# A nanobody against a carboxymuconolactone decarboxylase family protein

The nanobody covers a mostly helical surface on a carboxymuconolactone decarboxylase family protein from Kitasatospora. Leucine, methionine and alanine side chains make up its nonpolar part, accompanied by several charged residues and a loop with two adjacent glycines.

Target sequence: MSTPPTAEDRLARGLAEMARITGGHTPHLDAVDGIAPDLARYAAEFAFGDIYARGGLTTPERQLITLGVLAALGDAEPQLAAHVRAAFTVGLTVEQVVEAVMHIVPFAGFPRALNAMTVVERVVAEQREQQGTAPVPPGPGGERATTGS

Starting nanobody (VHH): QVQLVESGGGLVQPGGSLRLSCAASGFFFLSYIMNWVRQPPGKGLEWVSGIASVDGETTYADSVEGRFTIIRDNDKKMVYLQMTSLKTEDTAVYYCAREFGAEVTPTISGLDVEGQGTQVTVSS

The two are predicted to dock like this:
């Protein structure tokens, strides 16, 4: 018989899951930490510590659902971009990410899917430049400040 | 915008004490290990101490263990370095640095040094 997790346990698990899934790239949480640090903490402990940590789906499967929901909602570009990066961190391919966004079309329509796909393209271009594989000038964004180094 | 602002340095005599402060902003503070590093005159950066976010686990370089104490205040997003029994060898510019992860790594590799630093001079 397990005891319920404490608030400290949920936060610790949430931060560990967030690290594993995002690799430290959380600009949407960074942006609110100054004015609403509890909102960033709630995201860590609830979204990552409670929901993402559930055993019923694998992390890549959860990321596919997350991408579909954020793409279909629209007006969530920072969150979508962060979760596209997280999808690669947990082992999804560019093709699988494209398919997740493509899949929303019959339910949410072309404008939502086209907007979301533009975010996917941008993140993919940024990731390729960070790997140093392109001989041509990079696309938007260039090298980001490292968060883990 | 990531900001790490160090303060509290100054001139002290050997055996003296100082408390350094670091104000952090622009990032999800709880997700980072916070560190102090220092640059002695004419030398490269040296790792001094680190402190984990949730469990508050601390680690120290051998040269400062027992004399320095690292403290973090997650509510205020502050990091402190309480220095006692200061020696002339502690003379350096001290920087606050963040490290993504759960465990302190006692190296300068992978640390994000953003601030201007604060000068500590230990001299007779």
């Amino acid at each position: 018989m397990s005891t319920p997790p404490t608030a400290e346990d949920r936060l610790a698990r949430g931060l560990a899951e967030m690290a594993r899934i995002t690799g430290g790239h959380t600009p949407h949480l960074d942006a609110v930490d100054g004015i609403a640090p509890d909102l960033a903490r709630y995201a860590a402990e609830f979204a990552f510590g409670d929901i993402y940590a559930r055993g019923g789906l694998t992390t890549p499967e959860r990321q596919l659902i997350t991408l579909g929901v954020l793409a279909a909602l629209g007006d969530a570009e920072p969150q979508l971009a962060a979760h596209v990066r997280a999808a690669f961190t947990v082992g999804l391919t560019v093709e699988q990410v494209v398919e997740a966004v493509m899949h929303i079309v019959p339910f949410a329509g072309f404008p939502r899917a086209l907007n979301a796909m533009t975010v996917v393209e941008r993140v993919v271009a940024e990731q390729r430049e960070q790997q140093g594989t392109a001989p041509v000038p990079p696309g938007p964004g260039g090298e980001r400040a490292t968060t883990g180094s | 915008q990531v900001q790490l602002v160090e303060s509290g340095g100054g001139l002290v005599q050997p055996g003296g004490s100082l408390r350094l402060s670091c104000a952090a902003s622009g990032f999800f503070f709880l997700s980072y290990i916070m560190n102090w590093v220092r640059q002695p005159p004419g030398k490269g950066l040296e790792w001094v101490s680190g402190i984990a976010s949730v469990d508050g686990e601390t680690t120290y370089a051998d040269s400062v263990e027992g004399r320095f104490t690292i403290i973090r205040d997650n509510d205020k997003k502050m990091v402190y370095l309480q220095m006692t029994s200061l020696k002339t060898e502690d003379t350096a510019v001290y920087y606050c640095a963040r490290e993504f992860g759960a465990e302190v790594t006692p190296t300068i590799s992978g640390l994000d040094v953003e601030g201007q630093g604060t000068q500590v001079t230990v001299s007779s």

Residues are numbered sequentially along each chain, without an antibody scheme. In the starting design, binder Phe28 lies against target Leu15, Met18, Leu29, Ala40, Arg41 and Ala44 and makes a backbone hydrogen bond to Asp30. Binder Leu30 rests on target Arg41, binder Val54 on target Glu8, Leu11 and Ala12, and binder Phe100 on target Ala19, Gly23 and Gly24. Binder Lys77 forms a salt bridge with target Asp33 and a hydrogen bond to its backbone.

All structures and binding effects here come from calculation rather than experiment. Each trial mutates the best binder so far, the incumbent, and is compared with it.

## Trial 1: Phe29 to Asp, Phe100 to Tyr

Mutating Phe29 to Asp and Phe100 to Tyr is predicted to impair binding severely, leaving no reliable pose. In the incumbent, Phe29 only grazes target Asp33, while Phe100 covers target Ala19 and the glycine loop. A carboxylate might repel Asp33, and a hydroxyl might be costly to bury, but the two effects cannot be separated.

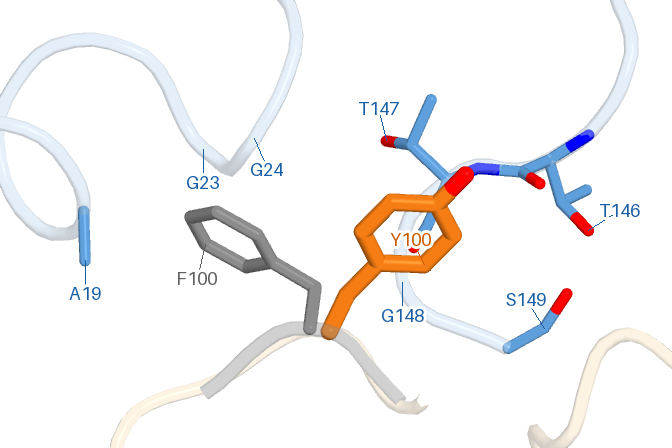
Phe100 (gray) to Tyr (orange) is overlaid on the incumbent's pose, with target residues including Ala19, Gly23 and Gly24 in blue. Only one of the repeated predictions is pictured each time, with dashes for its possible hydrogen bonds; a bond that most other predictions lack is treated as absent in the text.

## Trial 2: Phe28 to Tyr, Gly110 to Lys

With Phe28 to Tyr and Gly110 to Lys, the modelled interaction gets much weaker, and the binder cannot be placed with confidence. Phe28 occupies a largely nonpolar site around target Leu15 and Met18, whereas Gly110 has no lasting contact. A hydroxyl without a hydrogen-bonding partner is a plausible cause, although the lysine may contribute.

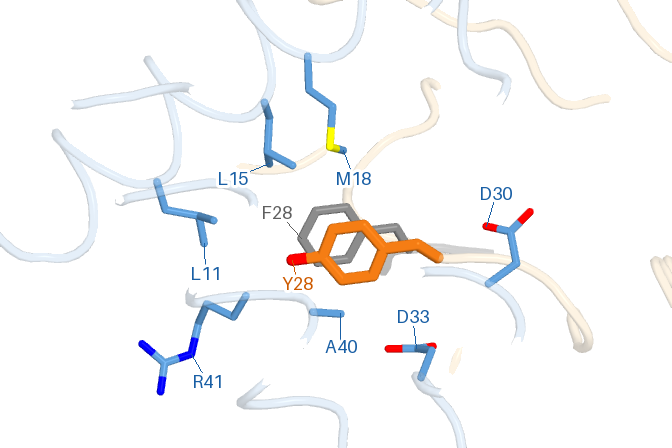
Phe28 to Tyr is shown among target residues including Leu15, Met18, Ala40 and Arg41.

## Trial 3: Asp112 to His

Asp112 to His is predicted to be tolerated, with binding about unchanged. The pose shifts, but neither side chain engages the target consistently, which may explain why losing the charge matters little. The incumbent keeps its aspartate.

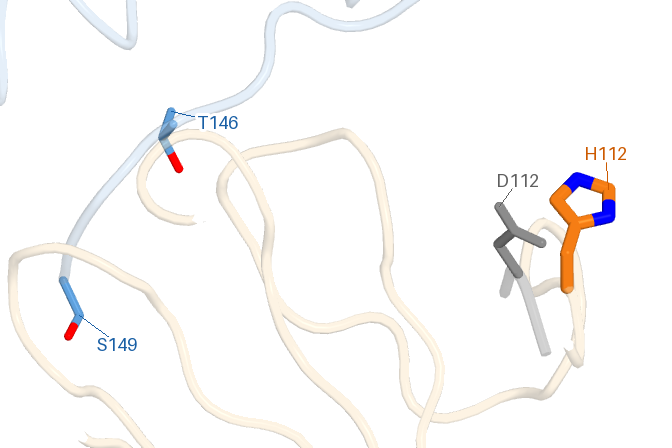
Asp112 to His appears with target Thr146 and Ser149.

## Trial 4: Ser53 to Ala, Glu99 to Tyr

The variant carrying Ser53 to Ala and Glu99 to Tyr is predicted to bind more weakly. Position 53 loses a faint contact with target Leu15 and the binder moves, while position 99 has no stable contact before or after. Such small differences do not clearly explain the loss.

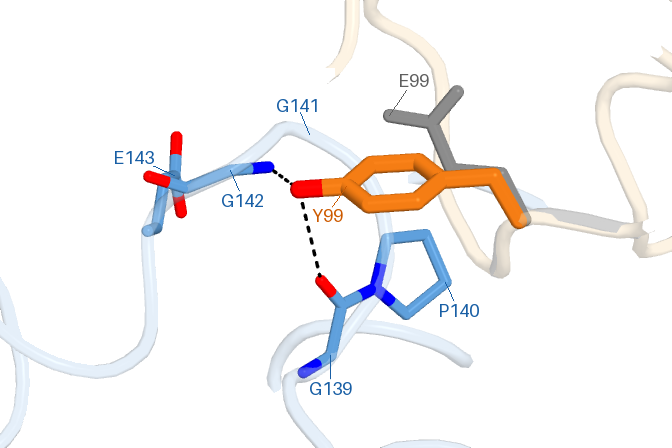
Glu99 to Tyr is drawn with target Gly139 through Glu143, the old binder overlaid on the new pose.

## Trial 5: Phe27 to Arg, Leu111 to Asn

Together, Phe27 to Arg and Leu111 to Asn are predicted to be very damaging, and no credible complex emerges. Phe27 only brushes target Asp30 and Asp33, and Leu111 has no persistent contact. Arginine might seem suited to those acids, but both mutations remove hydrophobic side chains that could support the binder's own loops.

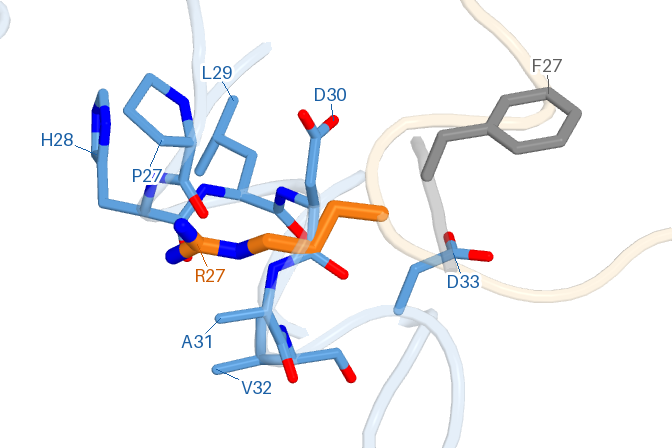
Phe27 to Arg is overlaid on the incumbent's pose beside target Pro27 through Asp33.

## Trial 6: Gly110 to Gln

Gly110 to Gln leaves the modelled interaction essentially as it is. Neither residue holds a contact with the target, so the position appears to accept a larger side chain without profiting from it. The mutation is not retained.

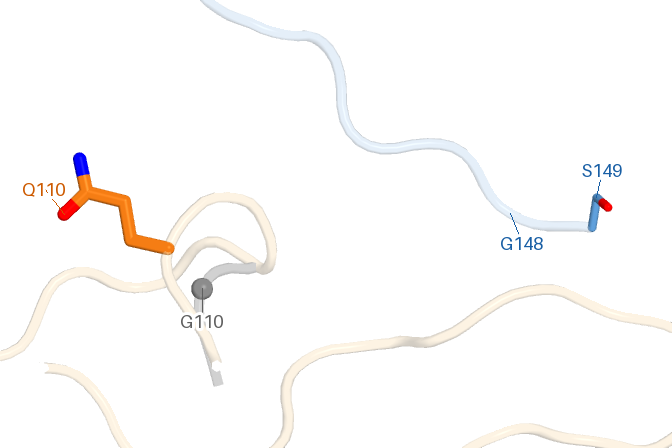
Gly110 to Gln is shown with target Gly148 and Ser149.

## Trial 7: Phe100 to Asp

Phe100 to Asp is predicted to diminish binding greatly. The ring's packing against target Ala19, Gly23 and Gly24 is lost, and no dependable pose remains. A methyl group and glycine backbone probably offer too little compensation for stripping water from a carboxylate. The starting design is still the incumbent.

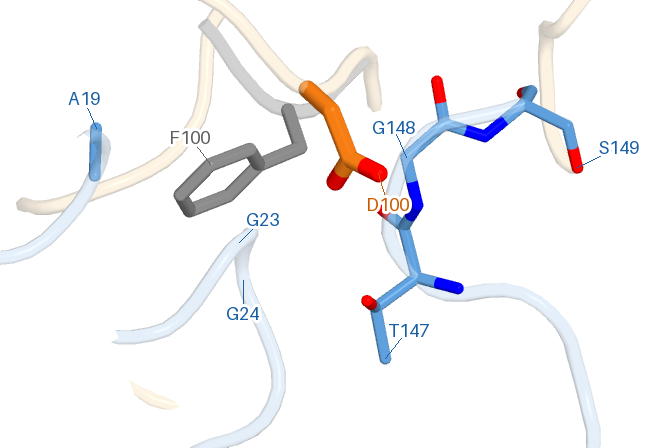
Phe100 to Asp is overlaid on the incumbent's pose, with target residues including Ala19, Gly23 and Gly24.

## Trial 8: Ser31 to Ala, Ala102 to Val

Combining Ser31 to Ala with Ala102 to Val is predicted to improve binding. Position 31 lightly touches target Leu15 and Met18 in both designs. Ala102 has no regular contact, but in the shifted pose Val102 packs against target Leu15 and Ala16. Its branched side chain plausibly buries more of this nonpolar helix face, although the trial isolates neither mutation. Both enter the new incumbent.

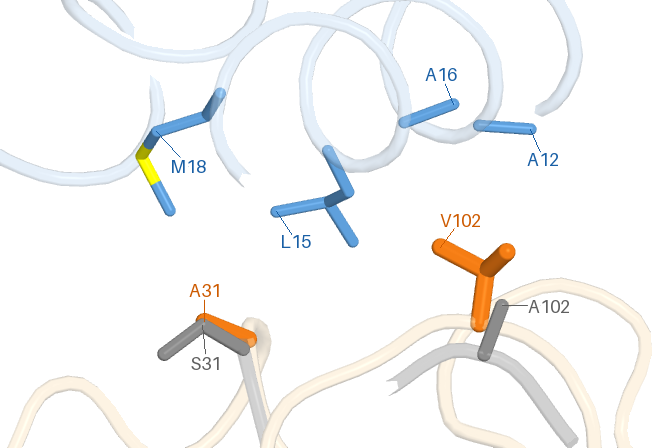
Ser31 to Ala and Ala102 to Val appear with target Ala12, Leu15, Ala16 and Met18.

## Trial 9: Phe100 to Leu

On mutating Phe100 to Leu, the modelled interaction gets stronger. In the incumbent, the ring now sits on target Met18, Ala19 and Gly24. With leucine the pose adjusts: the side chain covers Ala19, Gly23 and Gly24, and binder Lys77 gains packing against target Asp33. A smaller residue that is still hydrophobic may let the binder seat itself better. Leu100 joins Ala31 and Val102 in the incumbent.

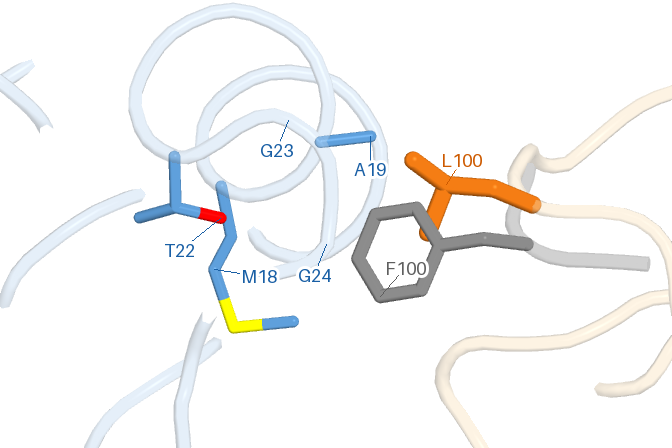
Phe100 to Leu is shown with target Met18, Ala19, Thr22, Gly23 and Gly24.

## Trial 10: Gly56 to Asp

Gly56 to Asp is predicted to be roughly neutral. Although the binder shifts, neither residue makes sustained contact with the target, and the new charge presumably stays in water. The incumbent stands.

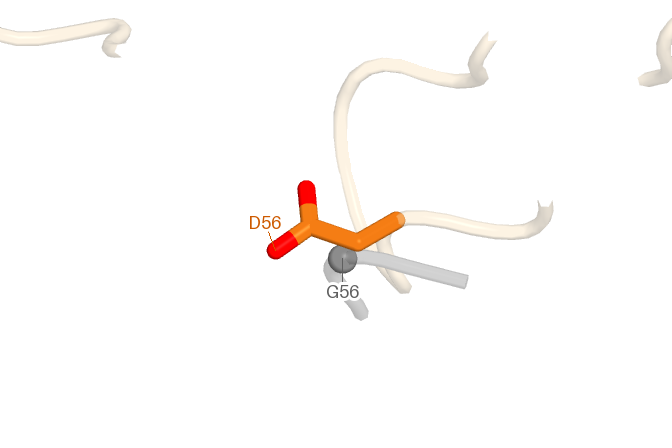
Gly56 to Asp is shown with no target residue near enough to draw.

## Trial 11: Ser53 to Trp

Ser53 to Trp is predicted to impair binding. Serine scarcely reaches target Leu15, whereas tryptophan lies across Leu11, Ala12 and Leu15. However, the pose changes, and binder Val54 loses its packing against target Leu11. The bulky indole seems to gain its contacts at the expense of the existing fit, and Ser53 stays.

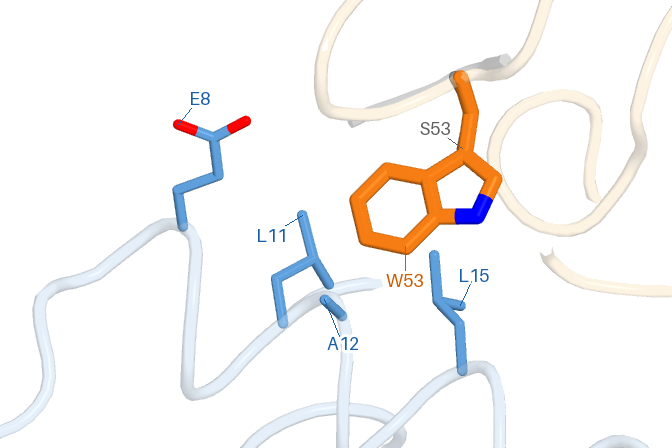
Ser53 to Trp appears with target Glu8, Leu11, Ala12 and Leu15.

## Trial 12: Phe28 to Ser, Tyr32 to Phe

A binder with Phe28 to Ser and Tyr32 to Phe is predicted to bind far more weakly, with no well-defined pose. Serine is too small and polar to reproduce the broad packing of Phe28, while Tyr32 merely skims target Gly24. Losing the ring at position 28 is the likelier cause, though it is not tested alone.

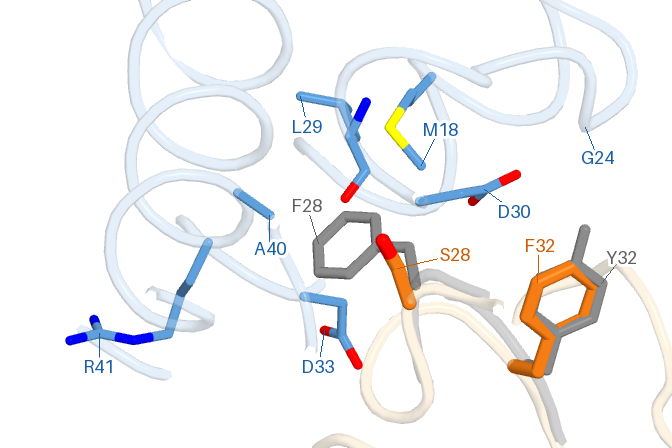
Phe28 to Ser and Tyr32 to Phe are overlaid on the incumbent's pose, with target residues including Met18, Gly24, Leu29 and Arg41.

## Trial 13: Phe29 to Asn, Leu100 to Ser

Phe29 to Asn with Leu100 to Ser is predicted to be highly damaging, and the binder's placement becomes uncertain. Phe29 has only a glancing contact with target Asp33, but Leu100 covers target Ala19 and the glycine loop. The result fits a need for nonpolar packing at position 100, without excluding a role for Phe29.

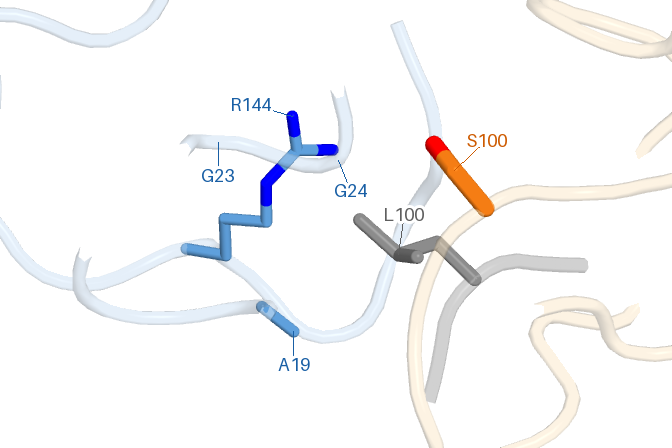
Leu100 to Ser is shown with target Ala19, Gly23, Gly24 and Arg144.

## Trial 14: Leu30 to Ser, Val102 to Ala

After Leu30 to Ser and Val102 to Ala, the modelled interaction gets far weaker, and no convincing pose is found. Both mutations shorten packing side chains: Leu30 lies on target Arg41, and Val102 on target Leu15 and Ala16. Because the starting design adopts a pose with Ala102, suspicion falls more on Ser30, though the backgrounds differ.

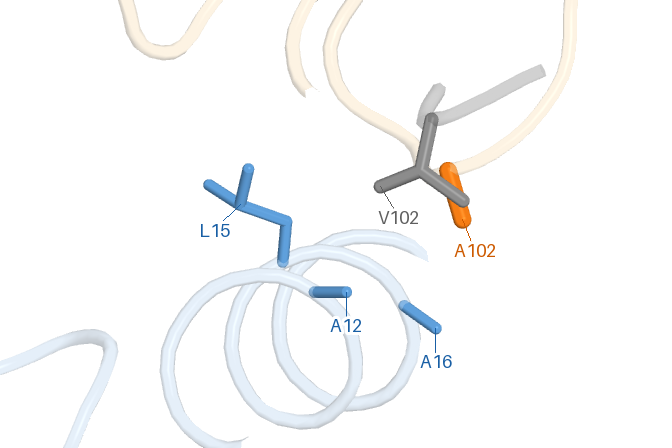
Val102 to Ala appears with target Ala12, Leu15 and Ala16.

## Trial 15: Leu30 to Gly, Val102 to Tyr

Pairing Leu30 to Gly with Val102 to Tyr is predicted to diminish binding sharply, leaving no trustworthy arrangement. Glycine removes the side chain that meets target Arg41 and may loosen the binder's loop. Tyrosine may be too large for valine's place against target Leu15 and Ala16. Either could account for the loss.

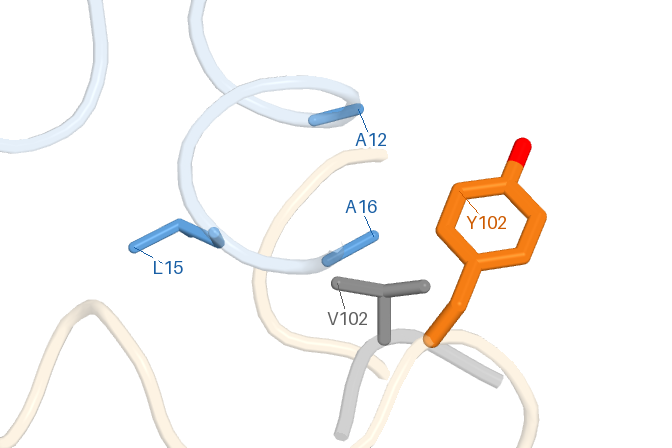
Val102 to Tyr is overlaid on the incumbent's pose beside target Ala12, Leu15 and Ala16.

## Trial 16: Phe27 to Ser

Phe27 to Ser alone is predicted to impair binding greatly. The pose moves, yet both residues only brush target Asp30 and Asp33, so direct contacts do not explain the result. The ring may shape the binder loop that presents Phe28 and Leu30, which would also fit the outcome with Arg27 in trial 5.

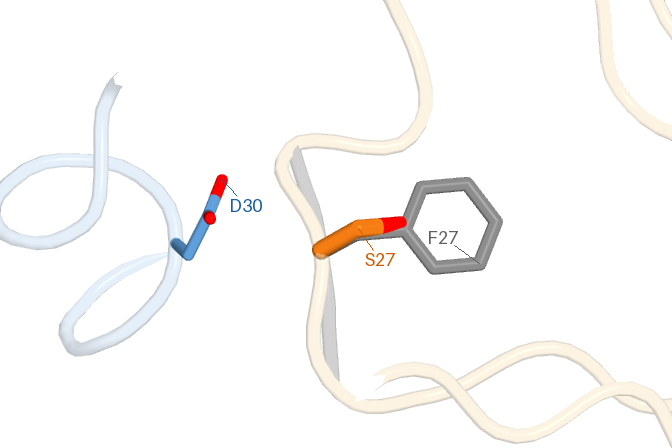
Phe27 to Ser is shown with target Asp30.

## The resulting design and what the target favors

The best design is that of trial 9, carrying Ser31 to Ala, Phe100 to Leu and Ala102 to Val. It is predicted to bind much more tightly than the starting nanobody, and its interface is modelled with moderate confidence.

Final nanobody: QVQLVESGGGLVQPGGSLRLSCAASGFFFLAYIMNWVRQPPGKGLEWVSGIASVDGETTYADSVEGRFTIIRDNDKKMVYLQMTSLKTEDTAVYYCARELGVEVTPTISGLDVEGQGTQVTVSS

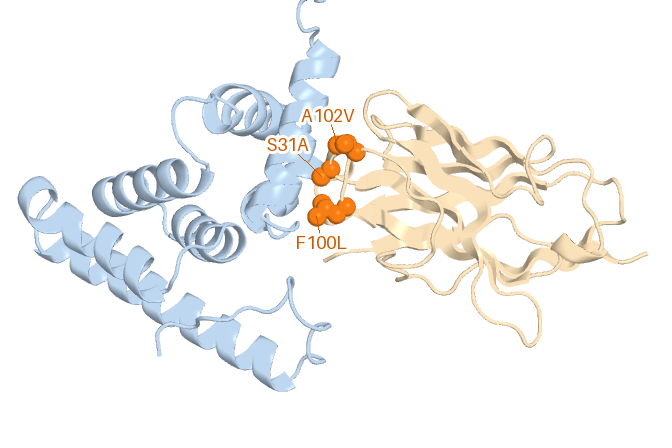
The whole final complex shows the target in pale blue and the binder in pale orange, with the mutated side chains Ala31, Leu100 and Val102 as orange spheres.

The predictions favor hydrophobic side chains sized to each part of this surface. On the binder, Phe28 fills the broad site around target Leu15, Met18 and Ala40. Leucine is preferred to phenylalanine at position 100, over the target's glycine loop, and Val102, introduced together with Ala31, extends the packing to target Ala16. Binder Leu30 and Val54 supply further aliphatic contacts, and Lys77 provides a positive partner for target Asp33.

The predictions also favor keeping binder Phe27, however light its contact, and avoiding aspartate at position 100 and tryptophan at position 53. Every variant that puts a more polar residue or glycine into binder positions 27 through 30 is predicted to bind far more weakly. Only position 27 is tested alone, but the cautious choice is to keep that whole stretch hydrophobic.